The surface of methanethiol oxidase covered by this 94-residue minibinder is made mostly of loops, with short stretches of strand. It mixes leucines, prolines and aromatic rings with charged side chains and exposed backbone. The binder meets it mainly through its own strands, along with a helix and a loop.

Target sequence: MVEPIELYWKCGLANPHTSHCLGSGQIMISCMGDPSGNAKGGFVLLDGETFEVISNWEHQGEAAPFGYDFWYQPRHNVMISTEWGAPKALVNGFNPAHVQEGLYGSALNIWDWTTHKKLQRLDLGEEGAIPLEVRFLHEPSAAEGYVGCALNSTVFRFYKTAEGDWAAEKVISIPNKKVEGWMLPEMPGLITDILISLDDRYLYFSNWLHGDIRQYDITDRRNPQLVGQVFLGGSIVRDGPIRVLEDPENQEQPRPCIIKGKRIAGSPQMLQLSLDGRRLYTTTSLYSGWDKQFYPDMIREGSVMMQINVDTVDGGLALNEDFLVDFGKEPDGPVLAHELRYPGGDCTSDIWL

Starting binder sequence: SPRRVQFEDDAAYELAREVFARADVDFDAFVAGRSDPFEVAERLSRAARSGRHPFAVMLRLREAENPETGELERVLIFDLQAGDRLGRAEAAID

A model of the two together, with the target as the first chain:
Amino acid sequence: MVEPIELYWKCGLANPHTSHCLGSGQIMISCMGDPSGNAKGGFVLLDGETFEVISNWEHQGEAAPFGYDFWYQPRHNVMISTEWGAPKALVNGFNPAHVQEGLYGSALNIWDWTTHKKLQRLDLGEEGAIPLEVRFLHEPSAAEGYVGCALNSTVFRFYKTAEGDWAAEKVISIPNKKVEGWMLPEMPGLITDILISLDDRYLYFSNWLHGDIRQYDITDRRNPQLVGQVFLGGSIVRDGPIRVLEDPENQEQPRPCIIKGKRIAGSPQMLQLSLDGRRLYTTTSLYSGWDKQFYPDMIREGSVMMQINVDTVDGGLALNEDFLVDFGKEPDGPVLAHELRYPGGDCTSDIWL
Amino acid sequence: SPRRVQFEDDAAYELAREVFARADVDFDAFVAGRSDPFEVAERLSRAARSGRHPFAVMLRLREAENPETGELERVLIFDLQAGDRLGRAEAAID
């Protein structure tokens, strides 16, 4: 266990998020800020046996402007990190004014994996604001992958160019829905989690506000094709206070999701996929301040974990109505699954096997 | 009949042998094609996440042509890392 004071004293970092156990035996953890709550995209190395804080991973003074997620690809000597926002802005939920104040990030940071030098900052622009989860293809020779961008609900493909530097292009856009009864006149999907099946064929992501999980066939890396979709709650359930006035995709507002008699109060957020790709798991909590803002009933009732059956041959998603883990029924009262996990957002779905 | 198992090269074979030993996974059974590749993957991933035996494993699935039969089969690929060493092993899952 790492105490916050060790991060402060040794590294000048706070707000850890993503962790990876490295082949070196160290644990690497991304951080979103400094001890004062300002944005600072640095990384902490821990000893994998003692869990003592060793040092920053990046060179002194070279932290990214913002932090959140990261992944590395040793065959290409690269690490890519993403950007959410300043922790002091995030703690009390989303405030649209903070976007204009520059308190949210919009870039991918490209790093040399062996020297730890920052190589590039790829600004994804307004359309790619708040890039959260980054995923390389699993094929090590492939110098490409995808990032889900929350604010405007886009997926960018990042790739290594023939010249050897990195670039990015938008490949999926989830259009906003015009709504009534919400804080803004247009509601994004708000992509939060993204993952790729082990065979590199399917890309999945959650729209935490619209309430759906989508499955895309990415065989053609530049032209993902939607092949599956399931609604599991969200902000636009048809019996709720929000009415969809215009939907560029012409979808009906979803019915409430009810499993074993429980109406799901939140929305799909974190995703995990079985090794064979046939079962997809999701939990509903994102971050307590944002959960409180957008899904207050989930605070009262607790979060859940749901299971979705996946058609890996032709595509398709179907809720398994016989599966529900209800964190709201814990003996000490309802809990939010995401908030109970290690702060790095590490994949702990393996515990469920 | 035993599963087809291959290594990228001799260095990958030696790396895999060491990683399996660190994870207390039967390497001889794996090489002989007698292990379930998904069970091996789960045990290696769990051992790697423990932090006590420094290595990393990344997994992927692909189709590959069986060199003896010419038929397509699915293979589970293990990309292994320990320190600066990288190596690939694969096992047929069909």
């Amino acid at each position: 266990m790492v105490e916050p004071i060790e991060l402060y004293w040794k590294c000048g970092l706070a707000n850890p998020h993503t962790s990876h156990c490295l082949g070196s035996g160290q644990i690497m953890i991304s951080c979103m800020g400094d001890p004062s709550g300002n944005a600072k995209g640095g990384f902490v190395l821990l000893d994998g046996e003692t869990f003592e804080v060793i040092s920053n991973w990046e060179h002194q003074g070279e932290a990214a402007p913002f932090g959140y997620d990261f992944w590395y690809q040793p065959r290409h000597n690269v690490m890519i990190s993403t950007e959410w926002g300043a922790p002091k802005a995030l703690v009390n939920g989303f405030n649209p004014a903070h976007v204009q104040e520059g308190l949210y990030g919009s870039a991918l940071n490209i790093w040399d994996w062996t020297t730890h030098k920052k190589l590039q900052r790829l600004d994804l622009g307004e359309e790619g604001a708040i890039p959260l989860e980054v995923r390389f293809l699993h094929e090590p020779s492939a110098a490409e992958g995808y990032v889900g961008c929350a604010l405007n609900s886009t997926v960018f493909r990042f790739y290594k160019t023939a010249e050897g530097d990195w670039a990015a292009e938008k490949v999926i856009s989830i259009p906003n829905k015009k709504v009534e009864g919400w804080m803004l006149p247009e509601m994004p999907g708000l992509i939060t989690d993204i993952l790729i099946s082990l065979d590199d064929r399917y890309l999945y992501f959650s729209n935490w506000l619209h309430g759906d999980i989508r499955q895309y066939d990415i065989t053609d890396r530049r032209n993902p094709q939607l092949v599956g979709q399931v609604f599991l709650g969200g902000s636009i359930v048809r019996d709720g206070p929000i009415r969809v006035l215009e939907d560029p995709e012409n979808q009906e507002q979803p019915r409430p999701c009810i499993i074993k008699g429980k109406r799901i109060a939140g929305s799909p957020q974190m995703l995990q996929l079985s090794l064979d790709g046939r079962r997809l798991y999701t939990t509903t909590s994102l971050y307590s301040g944002w959960d409180k803002q957008f899904y207050p009933d989930m605070i009262r009732e607790g979060s859940v974990m749901m299971q979705i059956n996946v058609d890996t041959v032709d595509g398709g998603l179907a809720l398994n109505e016989d599966f529900l883990v209800d964190f709201g029924k814990e003996p000490d009262g309802p809990v939010l699954a995401h908030e109970l996990r290690y702060p790095g957002g590490d994949c702990t779905s393996d515990i469920w096997l | 009949s035993p599963r087809r198992v291959q290594f990228e090269d001799d260095a990958a074979y030696e790396l895999a042998r060491e990683v399996f030993a660190r994870a207390d996974v039967d390497f001889d059974a794996f090489v002989a094609g007698r292990s379930d590749p998904f069970e091996v993957a789960e045990r290696l991933s769990r051992a790697a996440r423990s932090g006590r035996h420094p290595f990393a494993v990344m997994l992927r699935l692909r189709e590959a042509e069986n060199p003896e039969t010419g038929e397509l089969e699915r293979v589970l690929i293990f990309d292994l890392q320990a320190g600066d060493r990288l190596g690939r092993a694969e096992a047929a899952i069909d």

All structures and binding outcomes described here are computational estimates, and none has been measured. Each variant is made from the current lead, the best binder so far, and compared with it.

## Variant 1: position 59

Mutating binder Leu59 to Phe is predicted to weaken binding, and the starting design remains the lead. The leucine, on the second strand, rests against target Leu198 and Leu275. With phenylalanine, the binder cannot be placed reliably. A rigid aromatic ring probably fits this aliphatic patch less well than leucine does.

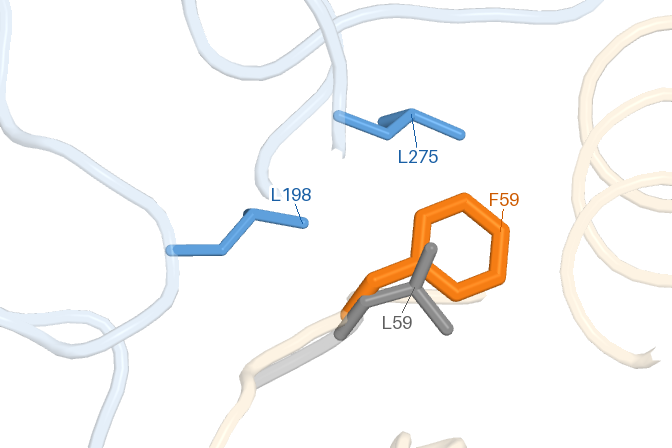
Binder Leu59 to Phe beside target Leu198 and Leu275, with the old side chain in gray, the new one in orange and target residues in blue. Each close-up shows one of several predicted models, with close polar atoms joined by dashes; the text goes by what most predictions agree on, which may be fewer bonds.

## Variant 2: positions 8 and 79

Glu8 to Trp together with Asp79 to Tyr gives a far poorer predicted binder, and both are discarded. Binder Glu8, in a loop, has no persistent target contact, while Asp79, on the third strand, grazes target Arg75 and Pro140. The variant has no well-defined bound arrangement. Added bulk or the loss of an acid near that arginine could be responsible, but the two mutations cannot be separated here.

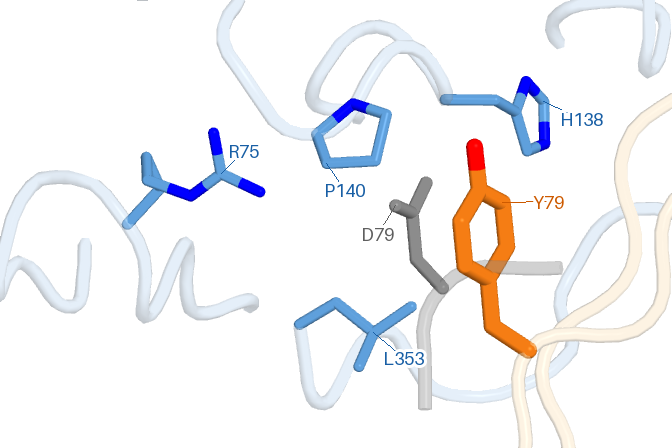
Binder Asp79 to Tyr, with target Arg75, His138, Pro140 and Leu353.

## Variant 3: position 88

Arg88 to Leu ranks better and becomes the current lead. On the binder's fourth strand, the arginine holds a positive charge close to target Arg75. Leucine instead lies against both Arg75 and Pro140 of the target, plausibly replacing repulsion with nonpolar contact.

Nearby, binder Gln81 gains contact with target Pro74, and binder Leu86 with target Arg75. Binder Arg60 leaves target Pro140 and adds a salt bridge to target Asp200.

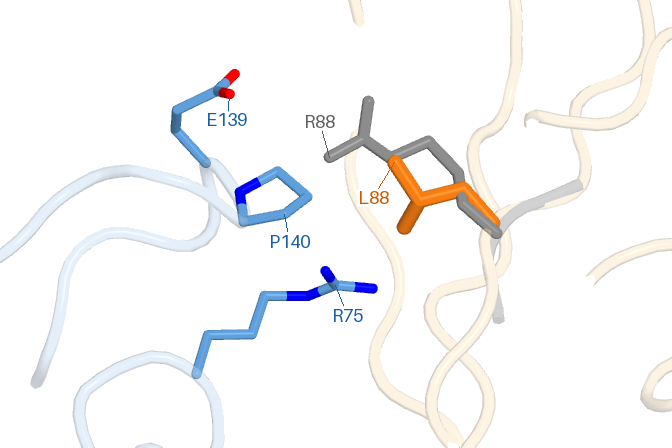
Binder Arg88 to Leu, with target Arg75, Glu139 and Pro140.

## Variant 4: position 57

Val57 to Trp is predicted to be strongly deleterious and is not kept. This second-strand valine only brushes target Trp352, yet with tryptophan no dependable complex emerges. Light contact need not mean spare room, and the large indole may crowd the interface or the binder's own fold.

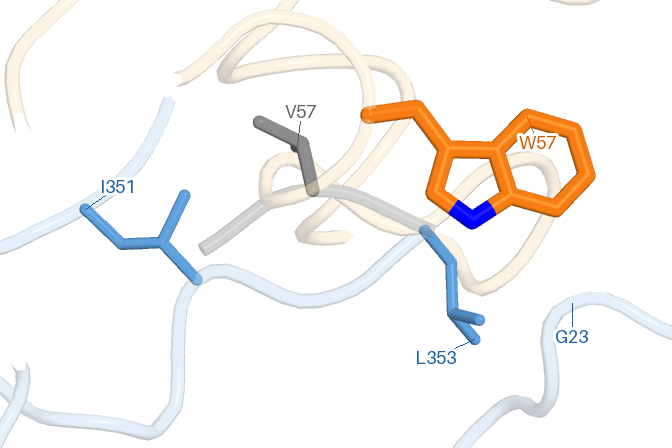
Binder Val57 to Trp, overlaid on the lead's pose, with target Gly23, Ile351 and Leu353.

## Variant 5: position 8

Glu8 to Tyr ranks far worse, so the lead stands. In the current lead, this loop glutamate makes glancing contact with target Arg75, whereas the tyrosine variant has no reliable placement. The acid may offer a useful opposite charge, though so faint a contact hardly explains the size of the loss.

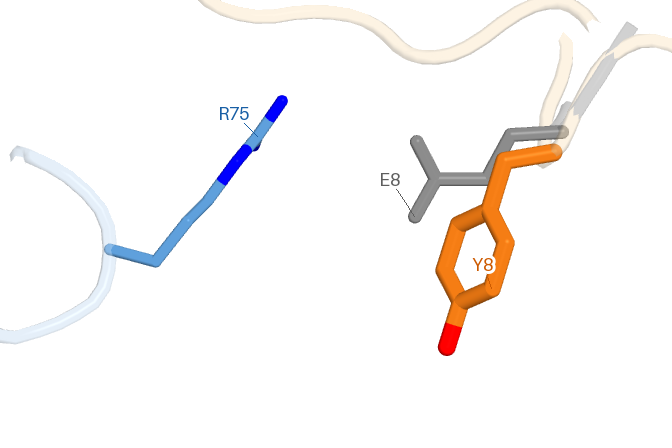
Binder Glu8 to Tyr, with target Arg75.

## Variant 6: position 61

Leu61 to Met is predicted to weaken binding greatly, and leucine stays. This second-strand residue forms a backbone-to-backbone hydrogen bond with target Leu198 and nestles against target Leu198 and Asp199. With methionine, the binding geometry becomes uncertain. Both side chains are hydrophobic, which suggests that shape matters: a longer, flexible chain may fill the site less well than a compact, branched one.

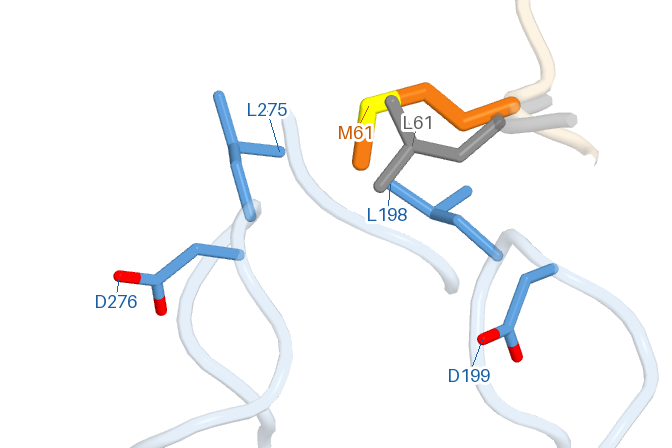
Binder Leu61 to Met, with target Leu198, Asp199, Leu275 and Asp276.

## Variant 7: position 50

Ser50 to Asn makes a much poorer predicted binder and is dropped. The serine, on the binder's third helix, only skims target Gly48, and the variant yields no trustworthy complex. The contacts do not explain this result, although asparagine may sit poorly in this part of the fold.

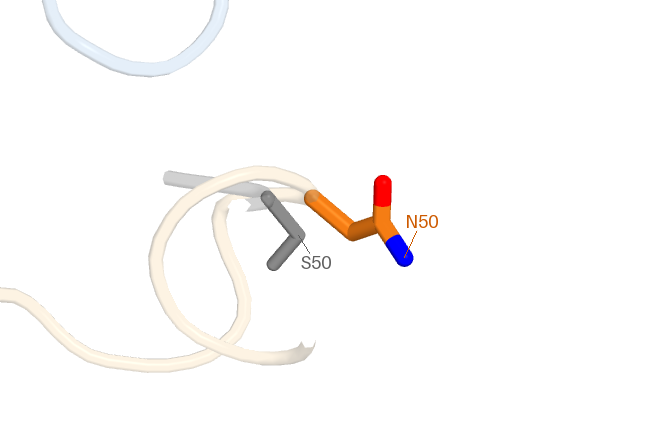
Binder Ser50 to Asn, overlaid on the lead's pose, with no target residue near enough to draw.

## Variant 8: position 61

With Leu61 to Pro, the design ranks far worse, and the lead is unchanged. No convincing arrangement replaces the leucine's contacts with target Leu198 and Asp199. Proline lacks an amide hydrogen and restricts the backbone, so it probably disturbs the strand and its hydrogen bond to target Leu198.

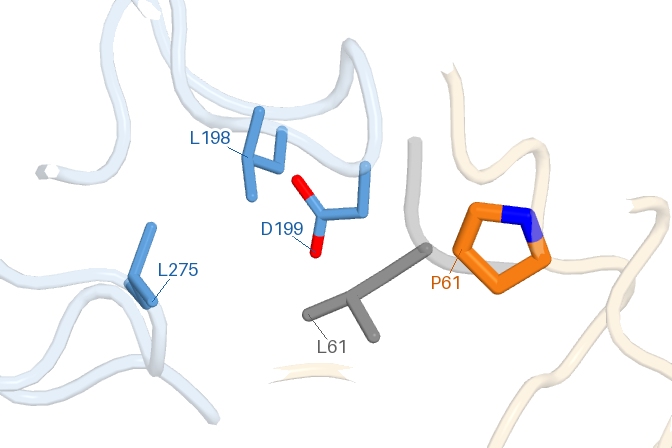
Binder Leu61 to Pro, overlaid on the lead's pose, with target Leu198, Asp199 and Leu275.

## Variant 9: positions 8 and 52

Glu8 to Arg combined with Arg52 to Asp is predicted to be highly deleterious, and neither is retained. Of these two binder loop residues, Glu8 lightly touches target Arg75 and Arg52 has no consistent partner in the current lead. After both charge reversals, the binder's position is unresolved. Repulsion from target Arg75 would fit a preference for an acid at binder position 8, but either mutation could contribute.

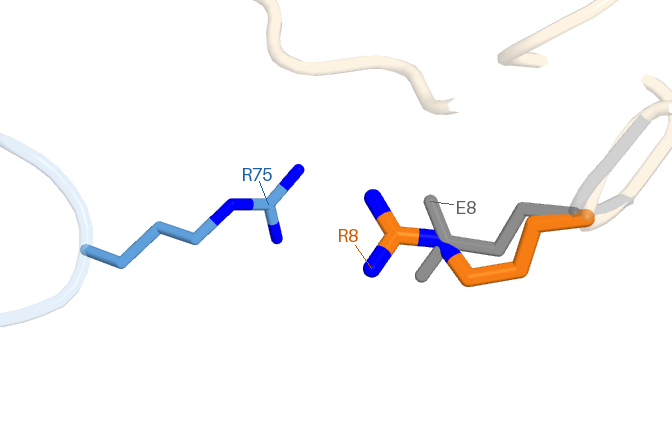
Binder Glu8 to Arg, overlaid on the lead's pose, with target Arg75.

## Variant 10: position 57

Val57 to Arg ranks far below the current lead and is set aside. The valine's slight contact with target Trp352 gives way to an ill-defined complex. Arginine and tryptophan differ in chemistry but are both large, which suggests that this strand position needs a small side chain.

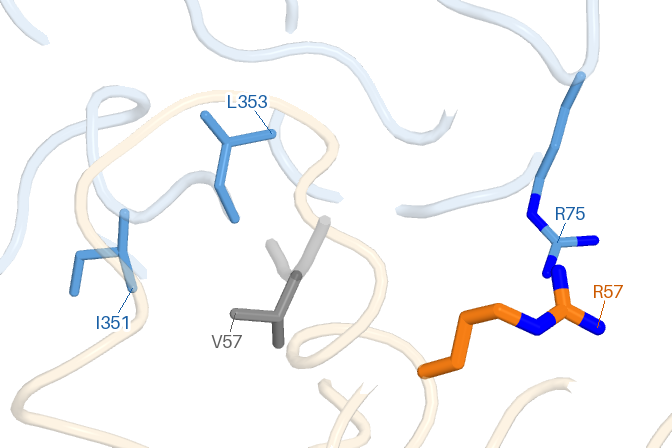
Binder Val57 to Arg, overlaid on the lead's pose, with target Arg75, Ile351 and Leu353.

## Variant 11: position 60

Arg60 to Ala is predicted to strengthen binding greatly and gives the new lead. The second-strand arginine lies against target His138 and Glu139 and forms salt bridges with target Glu139 and Asp200. Alanine keeps only the histidine contact, while binder Arg62 takes up a salt bridge to target Glu139.

Salt bridges do not always repay the cost of immobilizing a long side chain and stripping water from its charge. A methyl group may simply let the strand settle more comfortably.

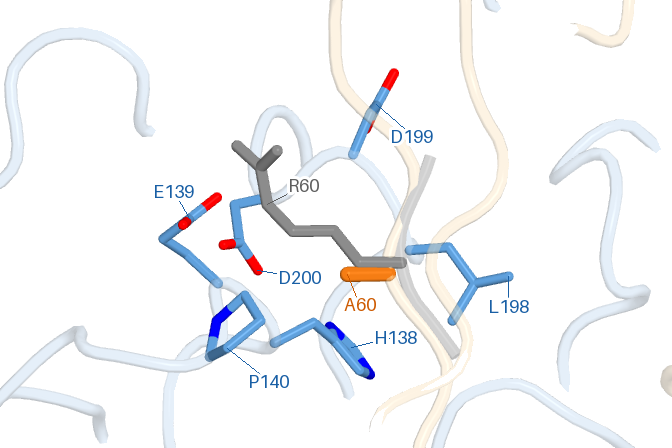
Binder Arg60 to Ala, with target His138, Glu139, Pro140, Leu198, Asp199 and Asp200.

## Variant 12: positions 54 and 61

Pro54 to Gly with Leu61 to Ile gives a better predicted binder, and both are carried forward. In its loop, binder position 54 shifts from grazing target Gly23, Ser24 and Gly25 to grazing target Leu22, Gly23 and Gly25. Binder Ile61 preserves the backbone hydrogen bond to target Leu198 and the packing against target Leu198 and Asp199. Elsewhere, binder Glu42 loses contact with target Gly344.

Isoleucine is branched and well suited to strands, and glycine may relax the loop, but neither can be credited alone.

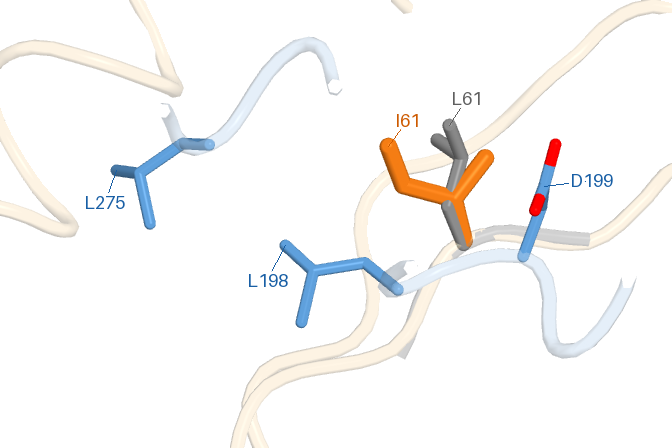
Binder Leu61 to Ile, with target Leu198, Asp199 and Leu275.

## Variant 13: positions 59 and 83

Leu59 to Phe plus Gly83 to Met is predicted to weaken binding sharply, so the lead holds. Binder Leu59 sits against target Leu198 and Leu275, and the loop backbone at binder Gly83 hydrogen-bonds to that of target Gly23. The variant finds no clear seat on the target. Phenylalanine is already unfavorable alone in the starting design, and methionine may also strain a loop shaped around glycine.

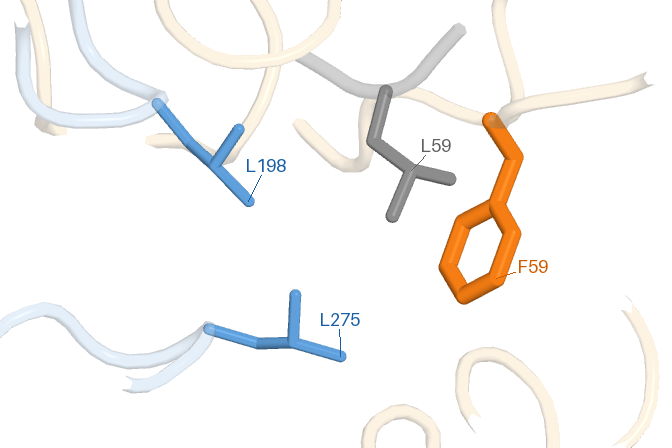
Binder Leu59 to Phe, overlaid on the lead's pose, with target Leu198 and Leu275.

## Variant 14: position 54

Gly54 to Ala is predicted to be neutral, and glycine stays. Alanine keeps the loop's faint contacts with target Leu22, Gly23 and Gly25 and also brushes target Ser24, while binder Leu59 loses its contact with target Leu275. Glycine's particular flexibility therefore seems unnecessary here.

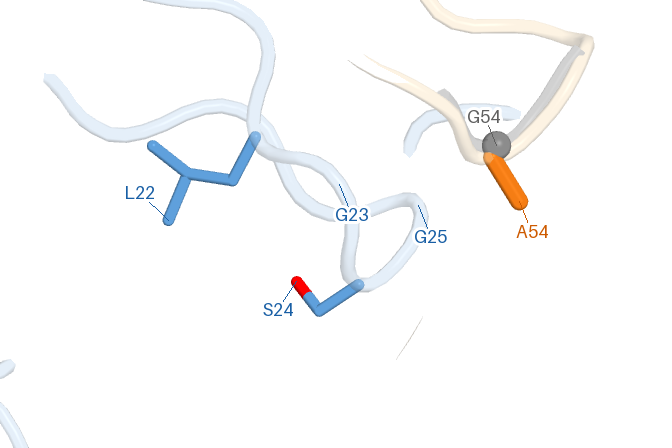
Binder Gly54 to Ala, with target Leu22, Gly23, Ser24 and Gly25.

## Variant 15: position 62

Arg62 to His ranks about level with the current lead and is not adopted. The second-strand arginine lies against target Glu139 and forms a salt bridge with it, whereas histidine scarcely reaches it. That bridge appears dispensable, which makes it an unlikely source of the gain from Arg60 to Ala.

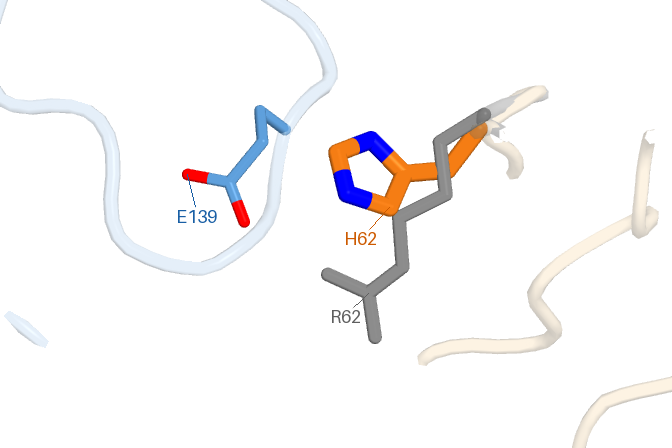
Binder Arg62 to His, with target Glu139.

## Variant 16: position 46

Arg46 to Glu leaves predicted binding essentially unchanged, and the lead is kept. Neither side chain at this third-helix position makes lasting contact with the target, which probably explains why reversing the charge is tolerated.

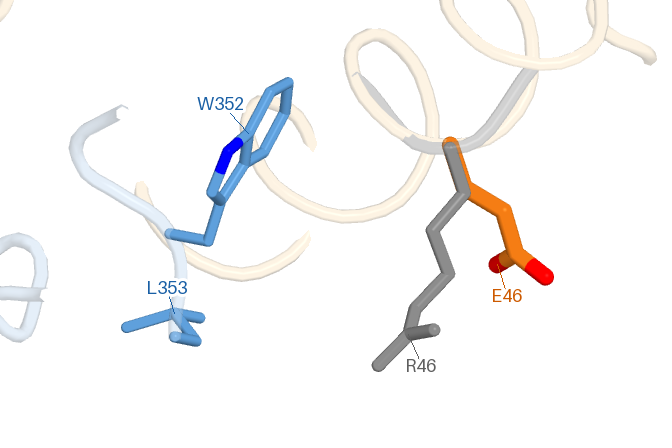
Binder Arg46 to Glu, with target Trp352 and Leu353.

## What the target favors

The best design overall is variant 12, which ranks far better than the start and has a confidently predicted interface. It carries Pro54 to Gly, Arg60 to Ala, Leu61 to Ile and Arg88 to Leu.

Final binder sequence: SPRRVQFEDDAAYELAREVFARADVDFDAFVAGRSDPFEVAERLSRAARSGRHGFAVMLAIREAENPETGELERVLIFDLQAGDRLGLAEAAID

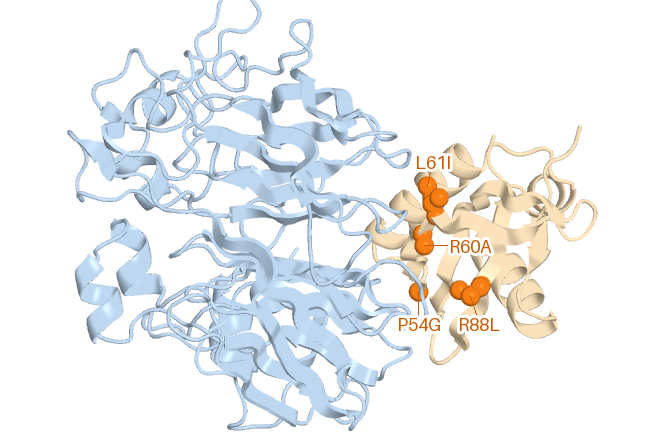
The final complex, with the target in pale blue, the binder in pale orange and the side chains that differ from the start as orange spheres.

The predictions favor an interface built on compact nonpolar side chains along the binder's second strand: valine at 57, leucine at 59 against target Leu198 and Leu275, and alanine at 60 against target His138. Binder position 61 suits a branched isoleucine or leucine, with its backbone bonded to target Leu198. Around target Arg75, the predictions favor leucine at binder position 88 and keeping binder Glu8, while binder Asp79 supplies a salt bridge in the final model.

Other modelled contacts, not tested individually, join binder Phe38 and Glu42 to target Leu275, binder Met58 to target Trp71, and the backbone of binder Gly83 to target Gly23. Binder positions 46, 54 and 62 tolerate the single changes tried. The predictions argue against bulky residues at 57, phenylalanine at 59, arginine at 60 or 88, methionine or proline at 61, tyrosine at 8 and asparagine at 50.